# Mutating a nanobody against a Puccinia DUF4219 protein

The target, a DUF4219 domain-containing protein from Puccinia, possibly one domain of it: MSIPNPLKTLTTDNQNTNSQKKESNMEKISSTILKTALEAIPLLTSDNYTLWRNRMDNMLDLQGLRDSLTSELGTLTTSDDVSLRTIITSKLDSSIHPNVINHENEKNTRKIWSSITDYFASTQPANRARVFNELLDLTFN

The starting binder, a nanobody (VHH): QVQLVESGGGLVQAGGSLRLSCAASGFTVSNRAMYWYRQAPGKEREWVAAISGFGGIPEYADSVKGRFTISRDNAKNTVYLQMNSLKPEDTAVYYCYVFSGGPYWGQGTQVTVSA

Modelled complex:
Amino acid sequence: MSIPNPLKTLTTDNQNTNSQKKESNMEKISSTILKTALEAIPLLTSDNYTLWRNRMDNMLDLQGLRDSLTSELGTLTTSDDVSLRTIITSKLDSSIHPNVINHENEKNTRKIWSSITDYFASTQPANRARVFNELLDLTFN
Amino acid sequence: QVQLVESGGGLVQAGGSLRLSCAASGFTVSNRAMYWYRQAPGKEREWVAAISGFGGIPEYADSVKGRFTISRDNAKNTVYLQMNSLKPEDTAVYYCYVFSGGPYWGQGTQVTVSA
């Protein structure tokens, strides 16, 4: 059984039907855009970090949480930590998950985020250079 | 420019109630984590309550759980702290806080609870 929120009672004392309707439409549009942004985030693989990161950043910006997650001085509420952790881990391919998630970070989204960014900072430039060099060898004798 | 302005503090007897307001400008409160902190004389600033960015879920320090309620009014771009069953130990300056490209604090509003 839910206890009524006392602040909802106070908001009804300042009745403004046009303002309430405008607020409801804005919330519906924002919720639809957030769902679209979440669905646009692919599973993270070794080959798509830049795309995954860009789309993840877009979702974080919509929620006003990018700085809270990524900044050295940022903080997350417990609820936002759980929500972001659920989203982030649901977008990790099975080939990536064990390389970035361990029992030291599995309950801390900011630590998981650092683990992901560190993993791709240490491996992605080497992989790109090696693949590019292989393409050059095939193209130029 | 991010700005937070608190209001609603005052003097109240133990067992009484107050509602604090934090009017925000330079950003929208609708999907942003917002926080209340307080600082009693001679003590460090301590967290009191938060409302999450996802789903507007409230969280409370153990010392205020069941007595305080955080909420927001998106139309007014304002966050509230309803404080019920106030105790002398709730006496403090109350601050609204947001992290938005950096930390931003309001000026604070004094709450004094007399025995």

Residues are numbered sequentially along each chain, not by an antibody scheme. Every structure and binding outcome here is a prediction, with no experiment behind it.

The starting nanobody, our first running best, engages the target with all three CDR loops. CDR1 meets target Leu62, Gln63, Gly64 and Thr77. CDR2 covers target Gln63, Leu65 and much of the stretch from Thr77 to Ile87. CDR3 lies along the target from Asp67 to Gly74. All mutations are in the binder.

## Step 1: R32D and Y35N

In CDR1, Arg32 rests against target Gly64, and Tyr35 against target Thr77. The variant, modelled with the target, is seemingly a much weaker binder and is dropped. No reliable pose emerges. Reversing a charge or removing the ring's packing surface could be responsible.

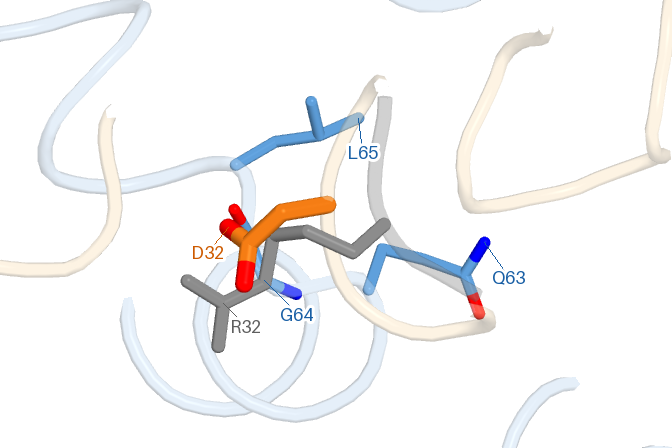
R32D, overlaid on the earlier pose near target Gln63, Gly64 and Leu65, with the old side chain gray, the new orange and target residues blue. The close-ups each come from a single predicted structure, whose polar contacts are dashed; the text goes by what most predictions agree on, which may be fewer bonds.

## Step 2: V29I and N31G

Also in CDR1, Val29 has no lasting target contact, while Asn31 hydrogen-bonds to the backbone of target Leu62 and packs against Gln63. There is reason to expect that these mutations weaken binding, so neither is kept. The pose is uncertain, but glycine cannot supply a side-chain hydrogen bond and may loosen the loop.

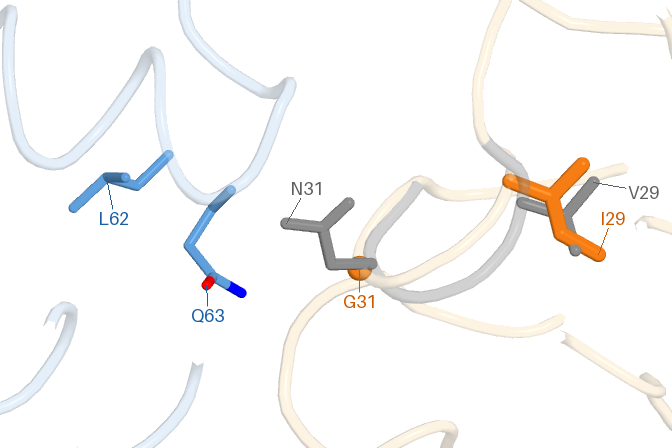
V29I and N31G, overlaid on the earlier pose near target Leu62 and Gln63.

## Step 3: G53S and F54L

In CDR2, the Gly53 backbone hydrogen-bonds to target Gln63 and Asp80. Phe54 contacts target Gln63, Leu65, Ser83, Leu84 and Ile87, and its backbone also bonds to Asp80. The prediction is a large gain in affinity, making this the running best.

The pose shifts. Ser53 retains the backbone bonds, adds a hydrogen bond to the target's Gln63 backbone and touches Leu65. Leu54 keeps its predecessor's partners except Ile87. Plausibly the hydroxyl adds an anchor while the smaller leucine lets the loop settle, though their contributions cannot be separated.

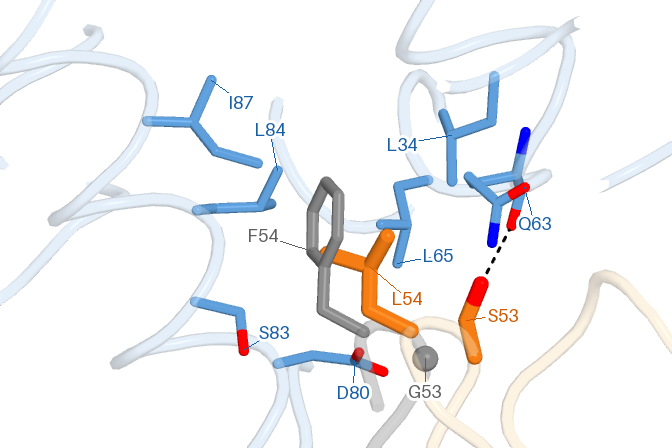
G53S and F54L among target Gln63, Leu65, Asp80, Ser83, Leu84 and Ile87.

## Step 4: I57E and P58Q

In the running best, CDR2 residues Ile57 and Pro58 both lean on target Leu10, and Ile57 also meets Ser79. The mutations severely compromise predicted affinity and are discarded. In a shifted pose, Glu57 still reaches target Ser79, but both Leu10 contacts vanish. Polar side chains probably suit that leucine poorly. Binder Asp73 moves away from the like-charged target Glu23, apparently without compensating.

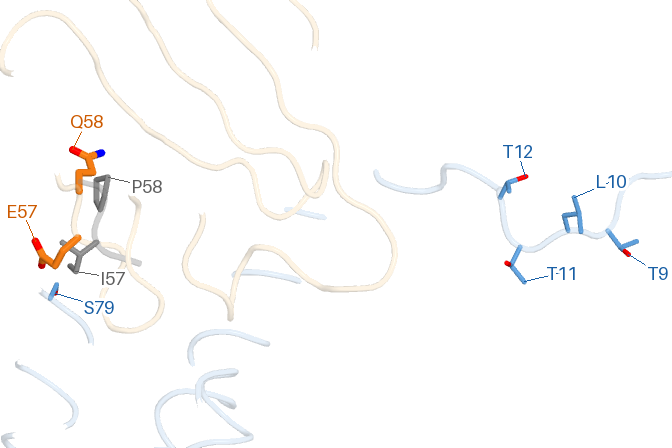
I57E and P58Q near target Leu10 and Ser79.

## Step 5: N31T, R32L and G56L

Asn31 and Arg32 hydrogen-bond to the target backbone at Leu62 and Gly64, respectively, while Gly56 in CDR2 grazes target Thr12. The modelled variant appears to bind far more weakly and is set aside. It has no dependable pose. Threonine may fall short of Asn31's partner, and leucine may crowd position 56.

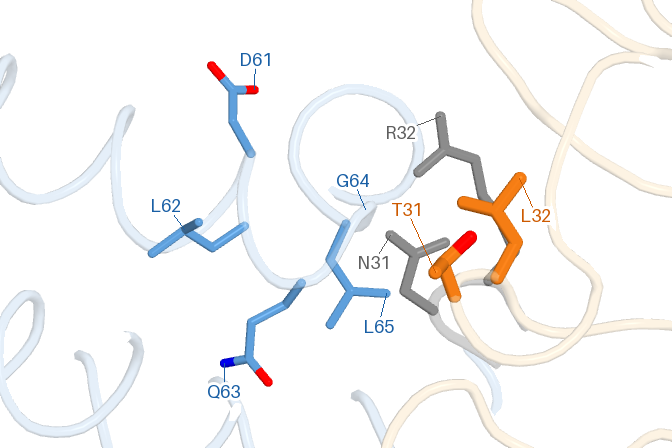
N31T and R32L beside target Leu62, Gln63 and Gly64.

## Step 6: P58G and F99V

Pro58 touches target Leu10, and Phe99 in CDR3 spreads across target Asp67, Ser68, Ser71, Leu73 and Gly74. We can expect weaker binding from this pair, so the running best stands.

Gly58 loses its contact, and Val99 reaches only target Asp67 and Gly74, suggesting that valine is too small to span the loop. As the pose shifts, binder Glu59 gains target Thr77, but binder positions 31, 53 and 54 each lose an interaction.

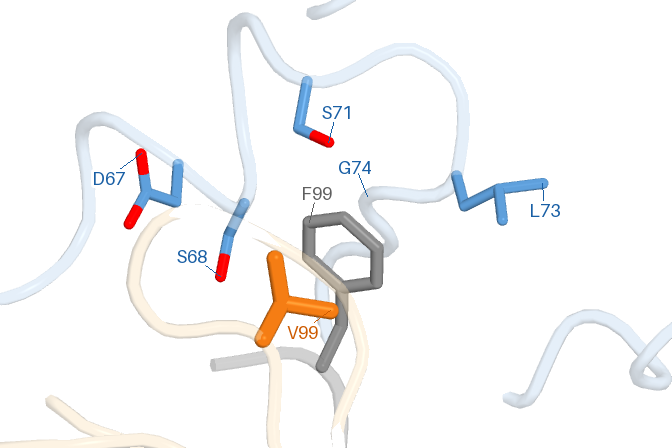
F99V against target Asp67, Ser68, Ser71, Leu73 and Gly74.

## Step 7: R32K, S53E and F99L

Arg32 bonds to target Gly64, Ser53 to target Gln63 and Asp80, and Phe99 covers the surface around target Leu73. The calculation gives a large loss in affinity, and the variant is rejected. With no trustworthy pose, the cause is open, although a bulky, negative glutamate near target Asp80 is a reasonable suspect.

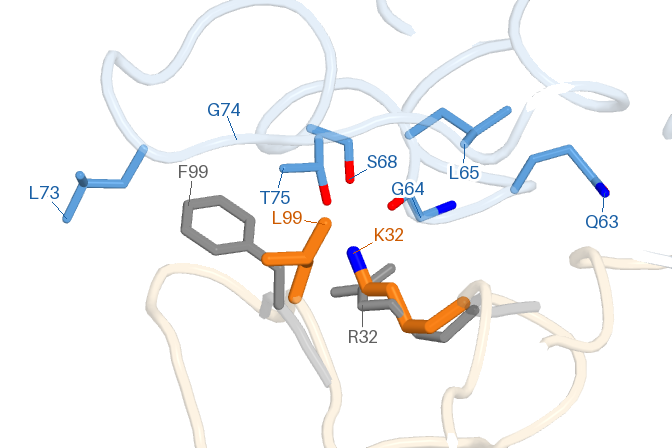
R32K and F99L, overlaid on the earlier pose near target Gly64, Ser68 and Leu73.

## Step 8: N31T and P103I

Asn31 engages target Leu62 and Gln63, whereas Pro103 in CDR3 has no stable partner. These mutations reduce predicted affinity and are not retained. Thr31 only brushes target residues 62 to 64, and Ile103 finds no partner. The pose moves, and binder Ser53 loses its backbone bond to target Gln63. The short, branched threonine seems a poor substitute for asparagine's amide.

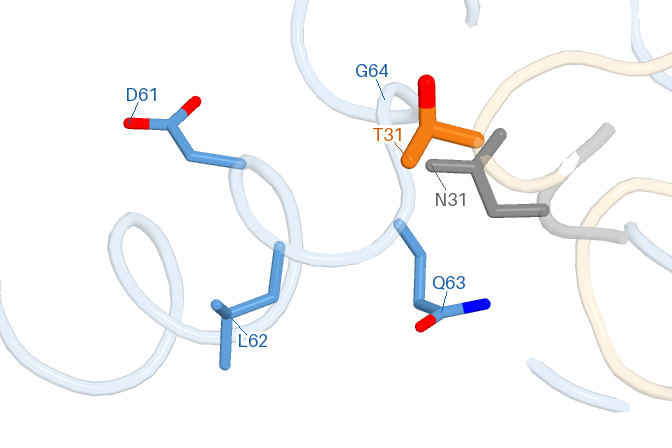
N31T beside target Leu62, Gln63 and Gly64.

## Step 9: N31T, P58I and E59K

Asn31 bonds to target Leu62, and Pro58 touches target Leu10. Glu59 in CDR2 lies against target Thr78 and hydrogen-bonds to the Ser79 backbone. In the model, the variant looks a far weaker binder and is dropped. Its placement is unresolved, but lysine cannot accept a backbone NH hydrogen bond as glutamate can, which may compound the change at 31.

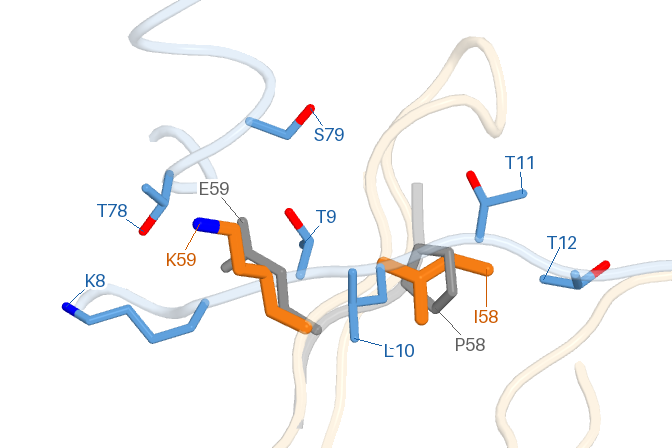
P58I and E59K, overlaid on the earlier pose near target Leu10, Thr78 and Ser79.

## Step 10: L54I and Y97V

Leu54 nestles among target Gln63, Leu65, Ser83 and Leu84, while Tyr97 in CDR3 makes no consistent contact. Binding is expected to weaken, so the running best is unchanged.

Ile54 misses target Leu84, perhaps because it branches closer to the backbone, and Val97 remains unengaged. The shifted pose costs binder Ser53 its backbone bond to target Gln63. Binder Phe99 trades target Asp67 for Thr75, and binder Ser100 now bonds to Asp67.

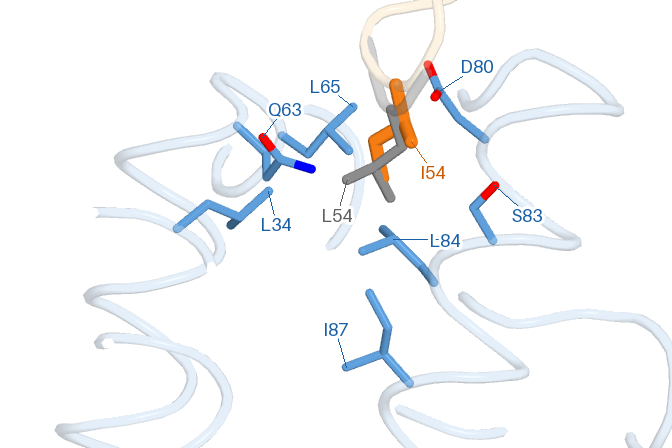
L54I among target Gln63, Leu65, Ser83 and Leu84.

## Step 11: E59Q and F99N

Glu59 holds target Thr78 and Ser79, and Phe99 lies over the target from Asp67 to Gly74. The computed result is a steep loss in affinity, and both mutations are discarded. No convincing pose forms. Neutral glutamine may be a weaker hydrogen-bond acceptor, and asparagine lacks the ring's broad face.

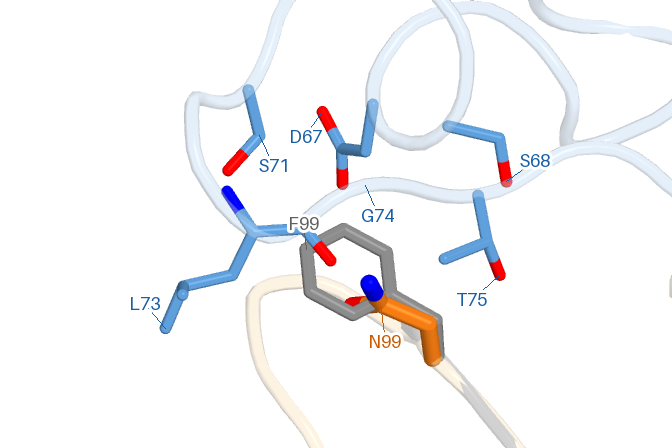
F99N, overlaid on the earlier pose near target Asp67, Ser68, Ser71, Leu73 and Gly74.

## Step 12: S52N and I57F

In CDR2, Ser52 lightly touches target Thr77, Ser79 and Asp80, while Ile57 packs against target Leu10 and Ser79. The mutations sharply lower predicted affinity and are left behind. Both enlarge a side chain near target Ser79, so crowding is possible, but there is no reliable pose to confirm it.

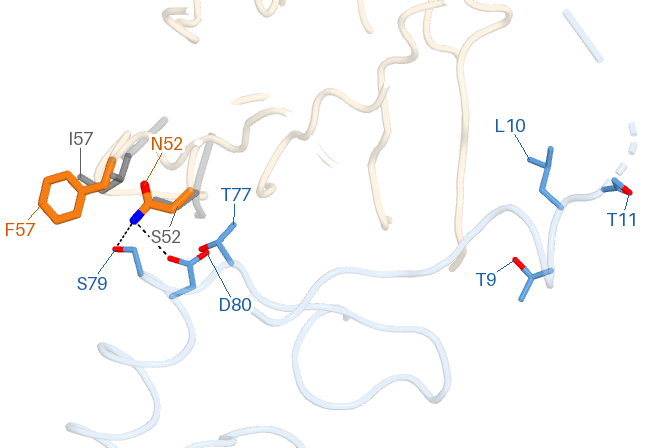
S52N and I57F near target Leu10, Thr77, Ser79 and Asp80.

## Step 13: R32Y and P103V

Arg32 packs against target Gly64 and bonds to its backbone, whereas Pro103 has no regular partner. The modelled variant seems a weaker binder and is not kept. Tyr32 preserves the packing without the bond, and Val103 stays unengaged. The pose shifts and binder Asn31 loses its bond to target Leu62, which may be the more important cost.

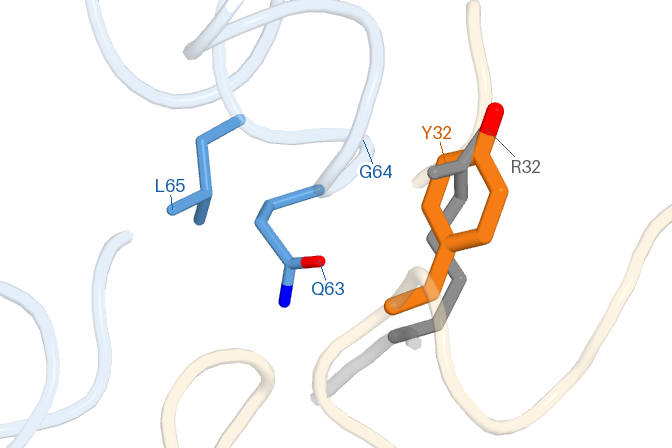
R32Y beside target Gln63, Gly64 and Leu65.

## Step 14: S30R, R32N and S100N

Binder Ser30 in CDR1 has no persistent contact, Arg32 bonds to target Gly64, and Ser100 in CDR3 skims target Asp67. There is reason to expect stronger binding, and this variant becomes the running best.

Arg30 grazes target Met26, Glu27 and Ser30, Asn32 brushes target Gln63 and Gly64, and Asn100 still skims Asp67. These light contacts explain little, though Arg32's hydrogen bond is apparently dispensable. The benefit may come from attraction between Arg30 and target Glu27, or from a shift that packs binder Asn31 against target Leu62.

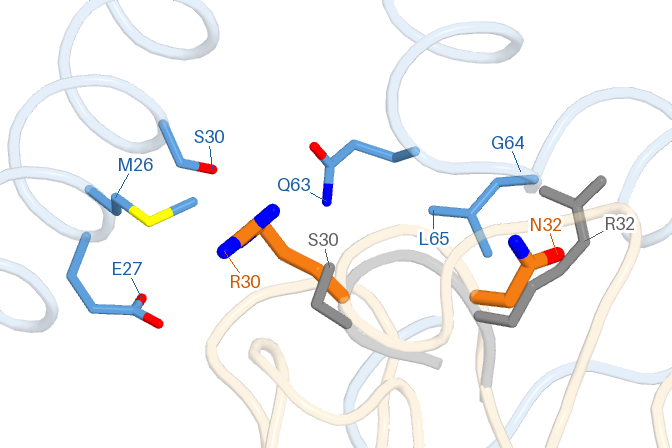
S30R and R32N near target Met26, Glu27, Ser30, Gln63 and Gly64.

## Step 15: R30N, Y35F and Y97G

Arg30 sits near target Glu27, and Tyr97 just reaches target Thr75. Tyr35 packs against target Thr77 and hydrogen-bonds to its backbone and to Thr75. A large loss in affinity is predicted, so the running best stays. The pose is unreliable. Phenylalanine lacks the hydroxyl that presumably makes those bonds, but either companion mutation could also contribute.

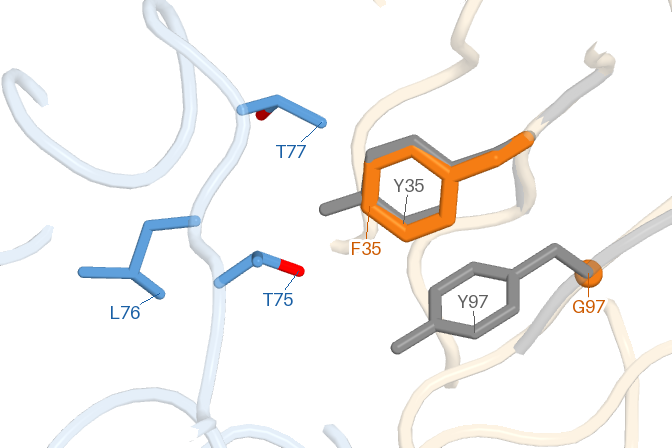
Y35F and Y97G, overlaid on the earlier pose near target Thr75, Leu76 and Thr77.

## Step 16: N31G, S53G and L54F

Asn31 engages target residues 62 to 64, Ser53 bonds to target Gln63 and Asp80, and Leu54 now reaches target Leu34 as well as Leu65 and Leu84. The mutations greatly compromise predicted affinity and are rejected. No credible pose remains. Undoing step 3 while removing Asn31's amide probably strips too much support from around target Gln63.

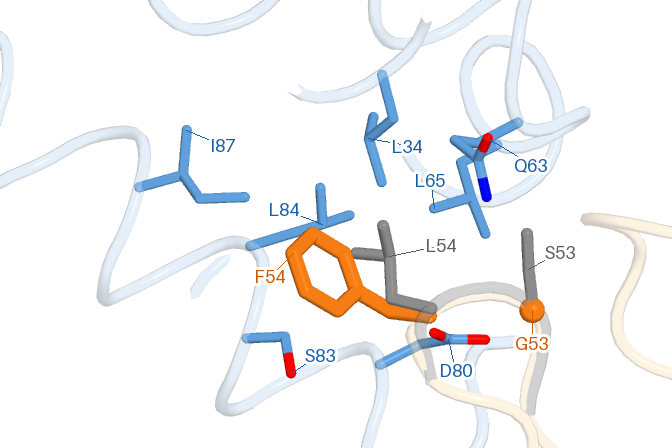
S53G and L54F among target Leu34, Gln63, Leu65, Asp80 and Leu84.

## What the target asks of a binder

The best design overall, from step 14, carries S30R, R32N, G53S, F54L and S100N: QVQLVESGGGLVQAGGSLRLSCAASGFTVRNNAMYWYRQAPGKEREWVAAISSLGGIPEYADSVKGRFTISRDNAKNTVYLQMNSLKPEDTAVYYCYVFNGGPYWGQGTQVTVSA

Its interface is modelled with confidence, and it is predicted to bind far better than the starting nanobody.

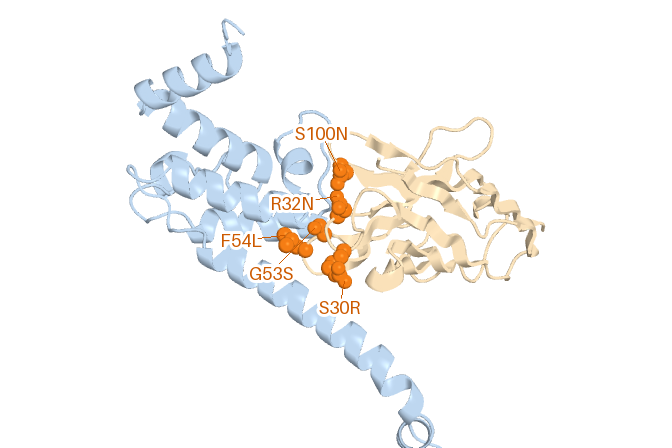
The final complex, with the target pale blue, the binder pale orange and the side chains that differ from the start as orange spheres.

Because mutations came in groups, individual preferences remain inferences. Around target Gln63, the predictions favor compact hydrogen-bonding side chains, with asparagine at binder position 31 and serine at 53. Beside them, leucine at 54 fits a hydrophobic patch of target Leu34, Leu65 and Leu84, while the CDR2 backbone bonds to Asp80.

Along target Thr75 to Ser79, they favor a ring with a hydroxyl at binder position 35, a small residue at 52, an aliphatic one at 57 and a carboxylate at 59. A broad aromatic side chain at 99 covers the target around Leu73. At the edges, binder Gly101 bonds through its backbone to target Asp67, and framework Asn74 to target Glu27. Arg30, Asn32 and Asn100 are best carried together.

The predictions argue against glycine or threonine at binder position 31, crowding at 52 and 53, isoleucine at 54, polar replacements at 57 and 58, loss of the charge at 59, and shrinking the side chains at 35 or 99.